# A nanobody on the helical face of a Brassica NYN domain

The surface this nanobody covers is formed mainly by two helical stretches and their adjoining loops, with nonpolar side chains lying among charged ones. It belongs to an NYN domain-containing protein from Brassica. All structures and binding effects described here are computed, not measured.

Target sequence: MDPIGISRTLKDLGSKKSVTSVCVMLDTDDIPIPEPNEIQEKVRIHLRQEGYHGMVSTKAFYSDKNQFSDKQAEEYCNYGMKPILLRGDRGSRIRMMLVDMVFWVEARSNEPVYVLVISKDENLEKDAMFSTVRQLLGEHRDFHLTVAQPDTILGFPS

Starting nanobody: QVKLEESGGGSVQTGGSLRLTCAASGRTSSSFIMGWFRQAPGKEREFVSGILSTGEVLGYADSVKGRFTISRDNAKNTVDLQMNSLKPEDTAIYYCAAVALGRKDSGGRGGSYWGQGTQVTVSS

A model of the two together, with the target as the first chain:
């Protein structure tokens, strides 16, 4: 029996089981705006498959180039999801998502938290500020973040 | 408990300069992000600039790039916003904000904090 292998497995399970709050950040750049019932259903399935537990908060970030209609924004709110308009160039919008994320994370004190970022932007994780904030949060608290493609979570046809 | 106190607001003519300062007190050794937001009359509050505890600038709003400079002094736990080439569109209440990190394994509390705001008015 490999005690190192067992230890890593227990660490992974313990980390997921200790999560008390989950934030889902949907970046709608370059994707069709999803129906909120589909988001709720498919995100919950994904989170259960990954063993994440806790209250789920969902935020949908959009821009001038992919605006929500008033009806779409109302439907999101009716499902308890928060549509958030971000202005400026892509770099500025990434920074605002990071600011929003950090405020959400720190409102939960010392509790373990998980952030799932759903984004088509293949360069998001390479962004220097994104990487720096992710690293610093992980160094200072029990924080786990993954970035997933919309196709993986929501199943958009190609 | 983190308390934020803004100073340096006031009235200036177009083209003028102001320097805002925000001093954090309390459990300030763990301030991860400090920064500035502003709210013009009848508009939503917007991000102006932020800076990490590492001294790395988080960013600037497009409308202020090249004119505003953020800096921080971790020893004094202050953040400054140097505002040059001011325009009437910069007229707003400027709010200091800070995010203090919780500590792993110690039960220390994090949180987000806001100042009460300082008025900046830029006349023609």
């Amino acid at each position: 029996m490999d005690p190192i292998g067992i230890s890593r497995t227990l660490k992974d399970l313990g980390s997921k089981k200790s999560v008390t709050s989950v934030c889902v950040m949907l970046d709608t750049d370059d994707i069709p705006i999803p129906e909120p019932n589909e988001i709720q259903e498919k995100v919950r399935i994904h989170l259960r498959q990954e063993g994440y537990h806790g209250m789920v908060s969902t935020k949908a970030f959009y821009s001038d180039k992919n605006q929500f209609s008033d009806k779409q924004a109302e439907e999101y709110c009716n499902y308890g999801m928060k549509p958030i308009l971000l202005r400026g160039d892509r770099g500025s919008r990434i920074r605002m998502m990071l600011v929003d994320m950090v405020f959400w994370v720190e409102a939960r004190s010392n509790e373990p938290v998980y952030v799932l970022v759903i984004s088509k932007d293949e360069n998001l994780e390479k962004d220097a500020m994104f990487s720096t904030v992710r690293q610093l949060l992980g160094e200072h608290r029990d924080f786990h973040l993954t970035v997933a493609q919309p196709d993986t979570i929501l199943g958009f046809p190609s | 408990q983190v308390k934020l106190e803004e100073s340096g607001g006031g009235s200036v003519q177009t083209g003028g300069s102001l320097r805002l300062t925000c001093a954090a007190s309390g459990r300030t050794s763990s301030s991860f992000i400090m920064g500035w937001f502003r709210q013009a009359p009848g508009k939503e509050r917007e991000f102006v600039s932020g800076i990490l505890s590492t001294g790395e600038v988080l960013g600037y709003a497009d409308s202020v790039k090249g004119r505003f400079t953020i800096s921080r002094d971790n020893a004094k736990n202050t953040v400054d916003l140097q505002m040059n080439s001011l325009k009437p569109e910069d007229t707003a209440i400027y709010y200091c904000a800070a995010v203090a990190l919780g500590r792993k394994d110690s039960g220390g509390r994090g949180g987000s904090y806001w100042g009460q705001g300082t008025q900046v008015t830029v006349s023609s």

Numbering runs sequentially along each chain, without an antibody numbering scheme. All replacements are in the binder, and each variant is built on the current lead, initially the starting design.

## CDR2 and CDR1 against the helices

What does L58W, a larger side chain in CDR2, do?

Result: It scores level with the current lead and is not kept. Leu58 packs against target Val99 and Met129, and its backbone hydrogen-bonds to Arg95. The variant cannot be placed reliably, so tryptophan's contacts are unknown.

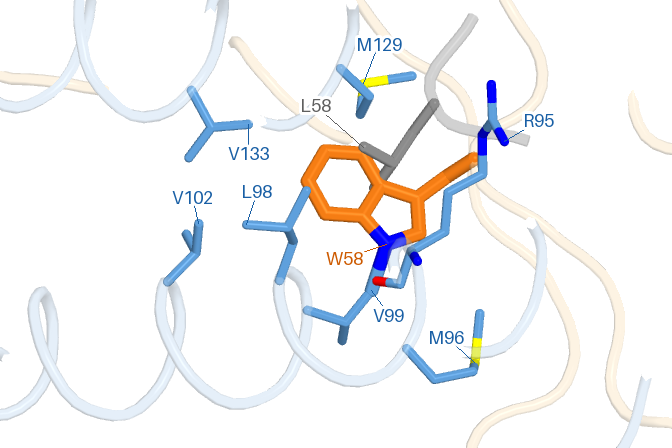
L58W near target Arg95, Val99 and Met129, with the old side chain gray, the new one orange and target residues blue. Dashes in these pictures mark polar contacts in a single prediction; only those that persist from model to model count as bonds in the text.

How does the smaller L58V compare?

Result: The score again holds steady, and Leu58 stays. Valine is nonpolar with a shorter reach, but another uncertain pose leaves its fit unresolved.

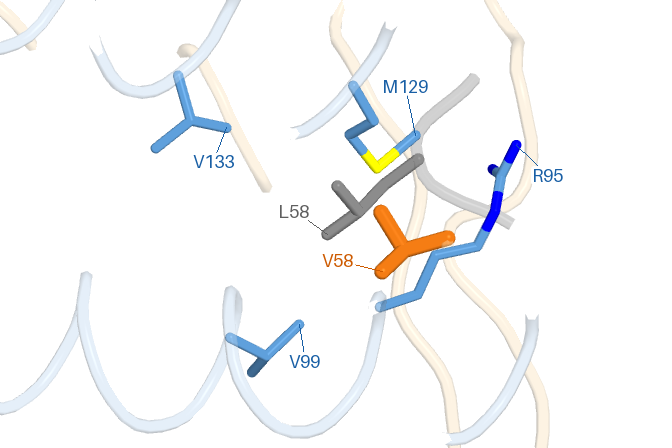
L58V beside target Arg95, Val99 and Met129.

What follows from F32W/L52G, in CDR1 and CDR2?

Result: The variant scores below the current lead. Binder Phe32 originally covers target Val102, Val133, Leu136 and Leu137, while Leu52 meets Met129. Enlarging one side chain and removing the other may spoil this nonpolar fit, though no dependable pose emerges.

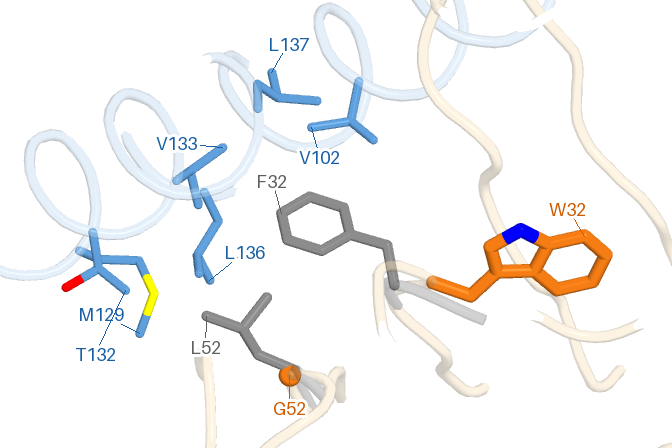
F32W/L52G laid onto the earlier design's pose, near target Val102, Met129 and Leu136.

How does I33F/G102P, in CDR1 and CDR3, fare?

Result: The modelled interface improves greatly, making this the current lead. Binder position 33 switches from target Val102 to Phe103, pairing two aromatic side chains. Binder Pro102 only grazes the target but may stiffen CDR3. Either could outweigh the lost packing on target Val133 and Met129.

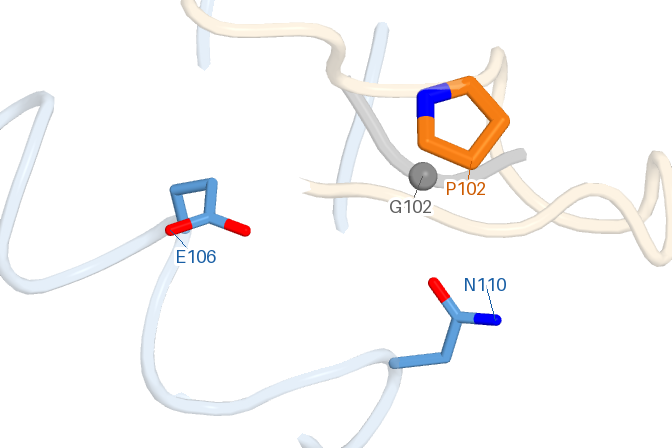
G102P near target Glu106 and Asn110.

What happens when F32V trims the neighboring CDR1 residue?

Result: It scores above the current lead and takes its place. Valine keeps contact with target Leu136 and His140 but gives up Val102 and Leu137, while binder Glu56 gains a hydrogen bond to target Thr132. The smaller side chain may let the loops settle more comfortably.

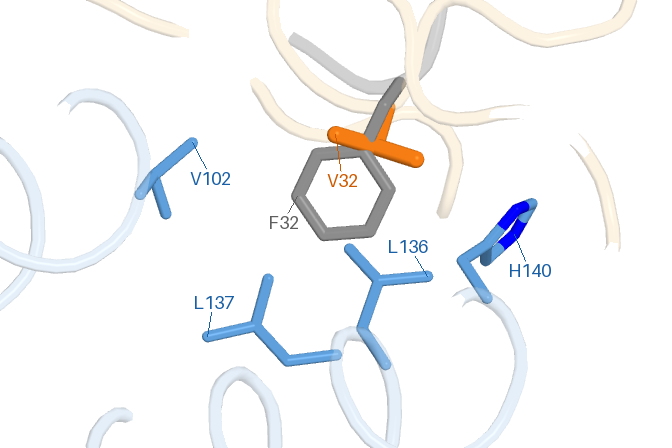
F32V beside target Val102, Leu136, Leu137 and His140.

## CDR3 and CDR2 around the helix ends

What is the effect of L101T/R103H in CDR3?

Result: The modelled interface deteriorates. Thr101 still touches target Glu106 and His140 but lacks leucine's backbone hydrogen bond to His140. Binder His103 loses arginine's packing on that histidine, and Lys104 releases target Gly138 and Arg141. The shorter side chains seem to hold this edge less well.

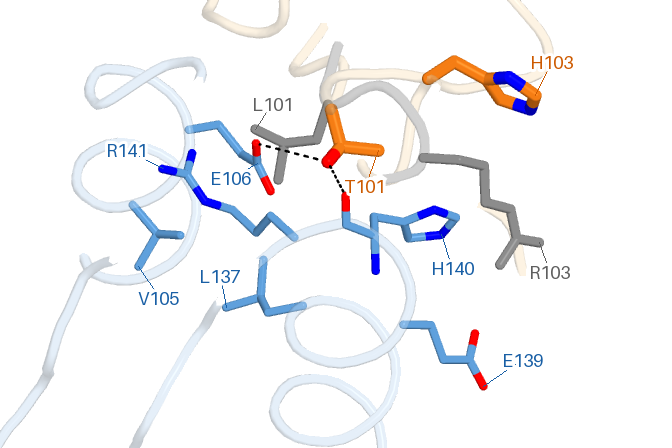
L101T/R103H near target Glu106, His140 and Arg141.

Does E56D, a shorter acid in CDR2, matter?

Result: The score is about the same, so Glu56 remains. Aspartate trades the hydrogen bond to target Thr132 for packing on Met129, suggesting that this bond is dispensable.

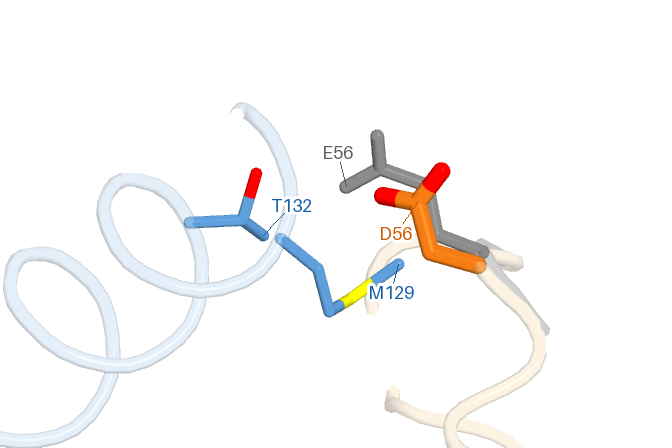
E56D beside target Met129 and Thr132.

What comes of G59N/L101Y/G110L, across CDR2 and CDR3?

Result: The variant falls far below the current lead. Asn59 hydrogen-bonds to target Ser92's backbone, Tyr101 bonds to Glu139's backbone in place of His140, and Leu110 packs on Glu106. Binder Lys104 loses its bond to target Gly138. Added bulk, or losing two flexible glycines, may cost more than the new contacts return.

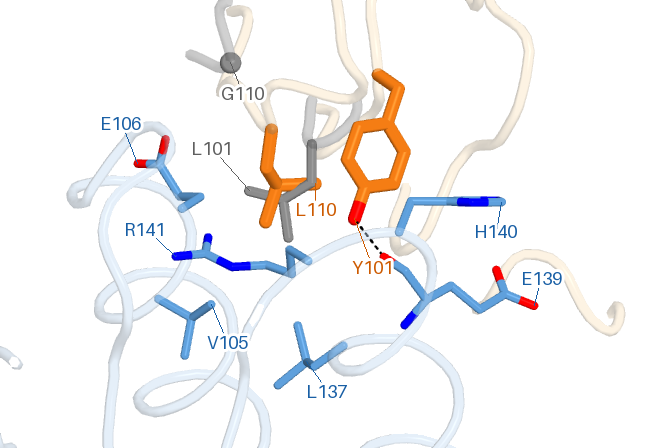
L101Y/G110L near target Glu106, Glu139 and His140.

Where does E56N/L101I/R103P, in the same loops, land?

Result: The modelled interface deteriorates sharply. Asn56 exchanges target Thr132 for Met129, and Ile101 preserves leucine's contacts while adding Arg141. Binder Pro103 scarcely reaches target His140. Losing arginine's length and charge is a plausible cause, but is not tested alone.

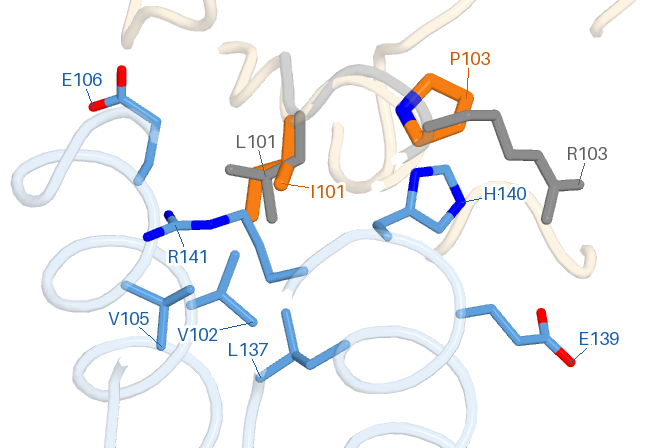
L101I/R103P near target Glu106, Glu139, His140 and Arg141.

What does L52F/T54S/G59N do within CDR2?

Result: It scores far below the current lead. Leu52 touches only target Leu136, whereas Phe52 also reaches Val102, Met129 and Val133. Positions 54 and 59 remain peripheral, and binder Leu58 loses target Leu98. The ring may displace its neighbors, or Gly59 may matter to the loop's shape.

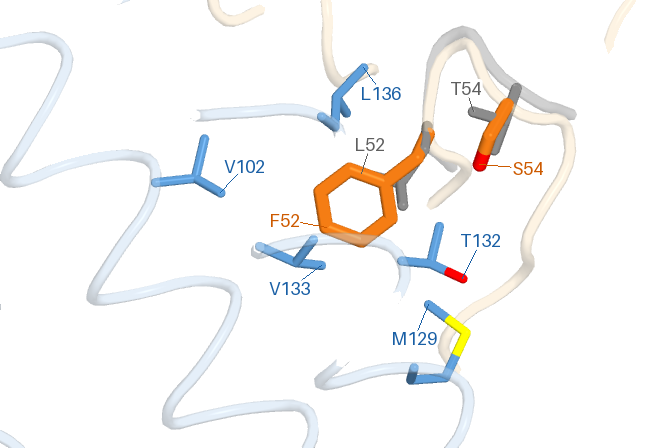
L52F/T54S beside target Met129, Thr132, Val133 and Leu136.

## CDR1 and its neighboring loops

How does V32L/F33L/E56D, in CDR1 and CDR2, perform?

Result: The score drops far below the current lead's. Leu32 exchanges target His140 for Val102 and Leu137, Leu33 touches Val102 as well as Phe103, and Asp56 again moves to Met129. Binder Leu101 loses its backbone bond to target His140. Since E56D alone is neutral, suspicion falls on the CDR1 pair.

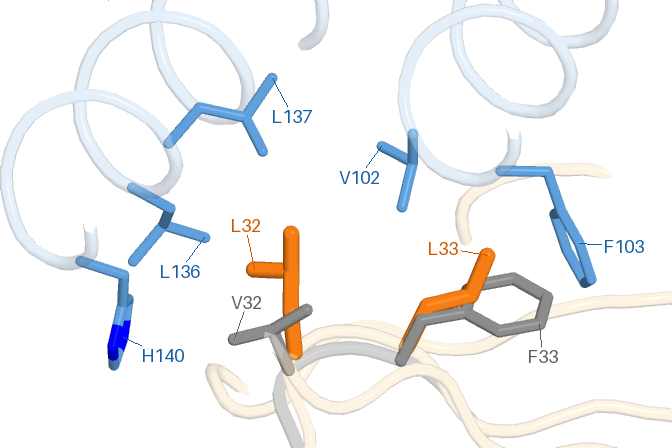
V32L/F33L near target Val102, Phe103, Leu136 and His140.

What about F33L/V57Q/K104I, one replacement per CDR?

Result: The modelled interface deteriorates greatly. Leu33 again meets target Val102 and Phe103, without an aromatic ring. Gln57 lacks valine's backbone bond to target Arg95. Ile104 retains packing on target His140 and Arg141, but has no amino group to bond with Gly138's backbone. Any of these losses could contribute.

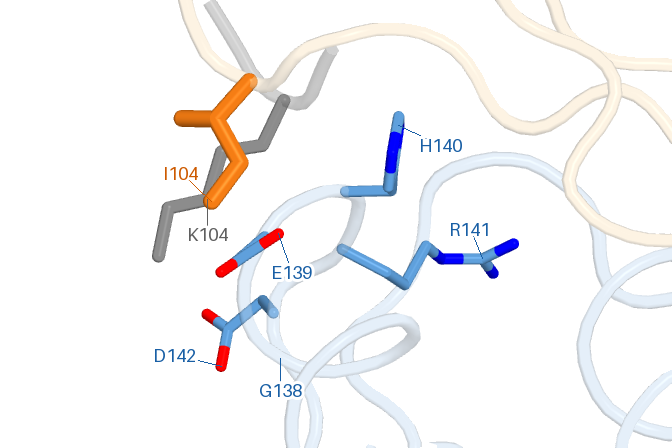
K104I beside target Gly138, His140 and Arg141.

What is the outcome of S30G/S31I/L101I, in CDR1 and CDR3?

Result: The modelled interface improves, and this becomes the current lead. Gly30 merely brushes target His140, and Ile31 finds no stable partner. Ile101 adds nonpolar packing on target Val105, while binder Lys104 gains a backbone-to-backbone bond with His140. Isoleucine may seat CDR3 better, but it also appears in a much poorer variant, and CDR1 could contribute indirectly.

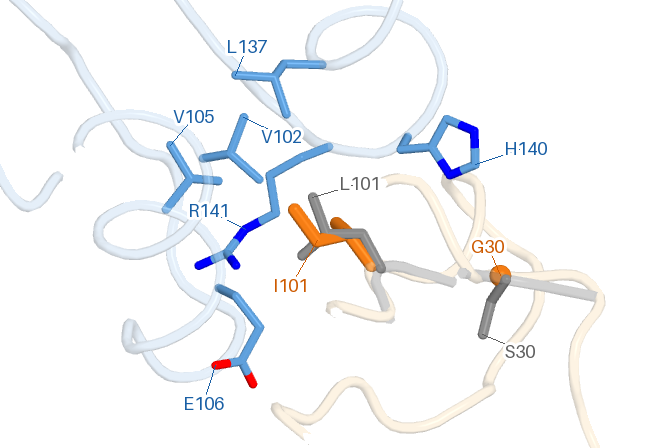
L101I/S30G near target Val105, Glu106 and His140.

What do two glycines, V32G/L58G, do in CDR1 and CDR2?

Result: The variant scores far below the current lead and has no reliable pose. Val32 had covered target Leu136 and His140, and Leu58 had covered Leu98, Val99 and Met129. Removing both side chains probably strips away too much nonpolar packing.

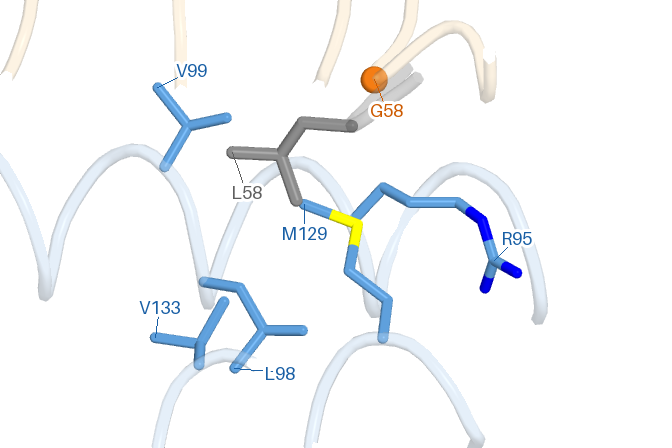
L58G near target Leu98, Val99 and Met129.

## CDR3 and CDR2 beside the acidic residues

What does G111D bring to CDR3?

Result: The modelled interface deteriorates. The backbone hydrogen bond to target Glu106 survives, but aspartate puts a second negative charge close to it, making repulsion the likely cause.

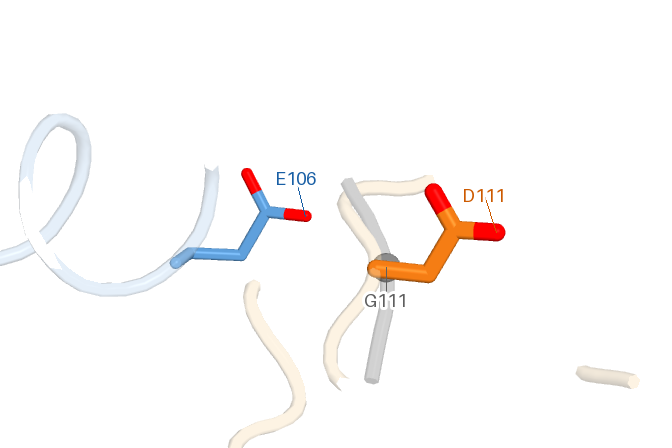
G111D beside target Glu106.

How does L52M/R103N, in CDR2 and CDR3, compare?

Result: It scores far below the current lead. Position 52 shifts from target Leu136 to Val133. Binder Arg103 now forms a salt bridge with target Glu139 and packs on His140, and the short, neutral asparagine does neither. Lys104 also loses its bond to target Gly138. A loosened CDR3 is plausible, though methionine may share responsibility.

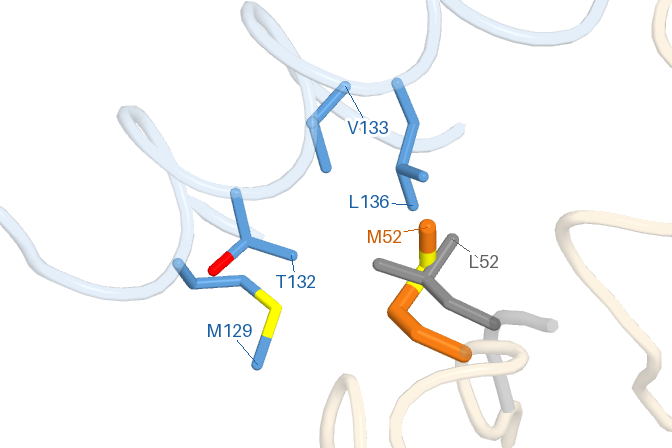
L52M near target Met129, Val133 and Leu136.

What changes with P102S in CDR3?

Result: The modelled interface deteriorates. Neither residue touches the target much, yet binder Ile101 loses target Val105 and its bond to His140, and binder Arg103 also leaves His140. Proline's restricted backbone probably holds these neighbors in position.

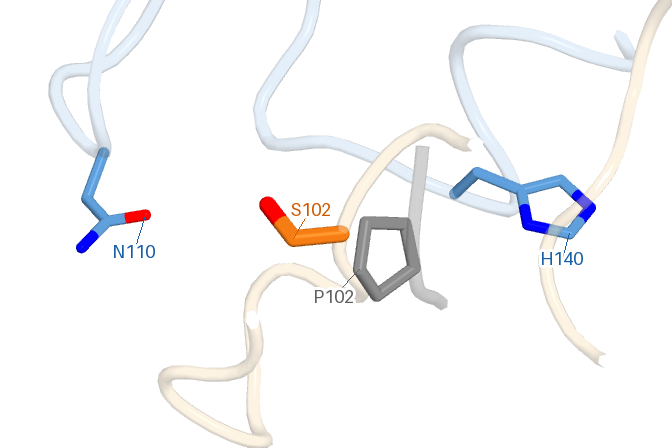
P102S near target Asn110 and His140.

## The interface as a whole

The best design carries S30G/S31I/F32V/I33F/L101I/G102P. It scores far above the start, and its interface is predicted with confidence.

Final nanobody: QVKLEESGGGSVQTGGSLRLTCAASGRTSGIVFMGWFRQAPGKEREFVSGILSTGEVLGYADSVKGRFTISRDNAKNTVDLQMNSLKPEDTAIYYCAAVAIPRKDSGGRGGSYWGQGTQVTVSS

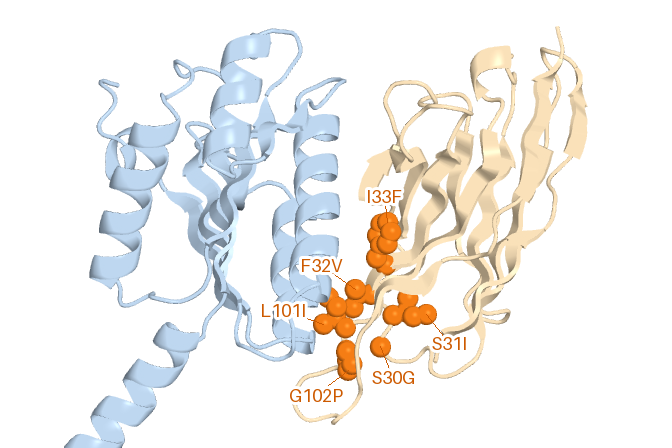
The final complex, with the target pale blue, the binder pale orange and side chains that differ from the start as orange spheres.

The predictions favor well-fitted nonpolar cover for the target's helices. Binder Phe33, with framework Phe37 and Trp114, meets target Phe103. Binder Phe47, Leu58 and Val99 cover the stretch from target Met96 to Glu106, while compact Val32 and Leu52 meet Leu136.

Around target His140, the models favor Ile101, a rigid Pro102 and the long, basic Arg103 and Lys104, which reach target Glu139 and the Gly138 backbone. At the other edge, binder Lys65 pairs with target Asp89. Position 56 tolerates either acid.

They disfavor an acid at binder position 111 and serine at 102. Variants that replace binder Phe33, Leu52, Gly59 or Arg103 also all score lower, though always with other replacements present. Extra contacts alone do not ensure stronger predicted binding.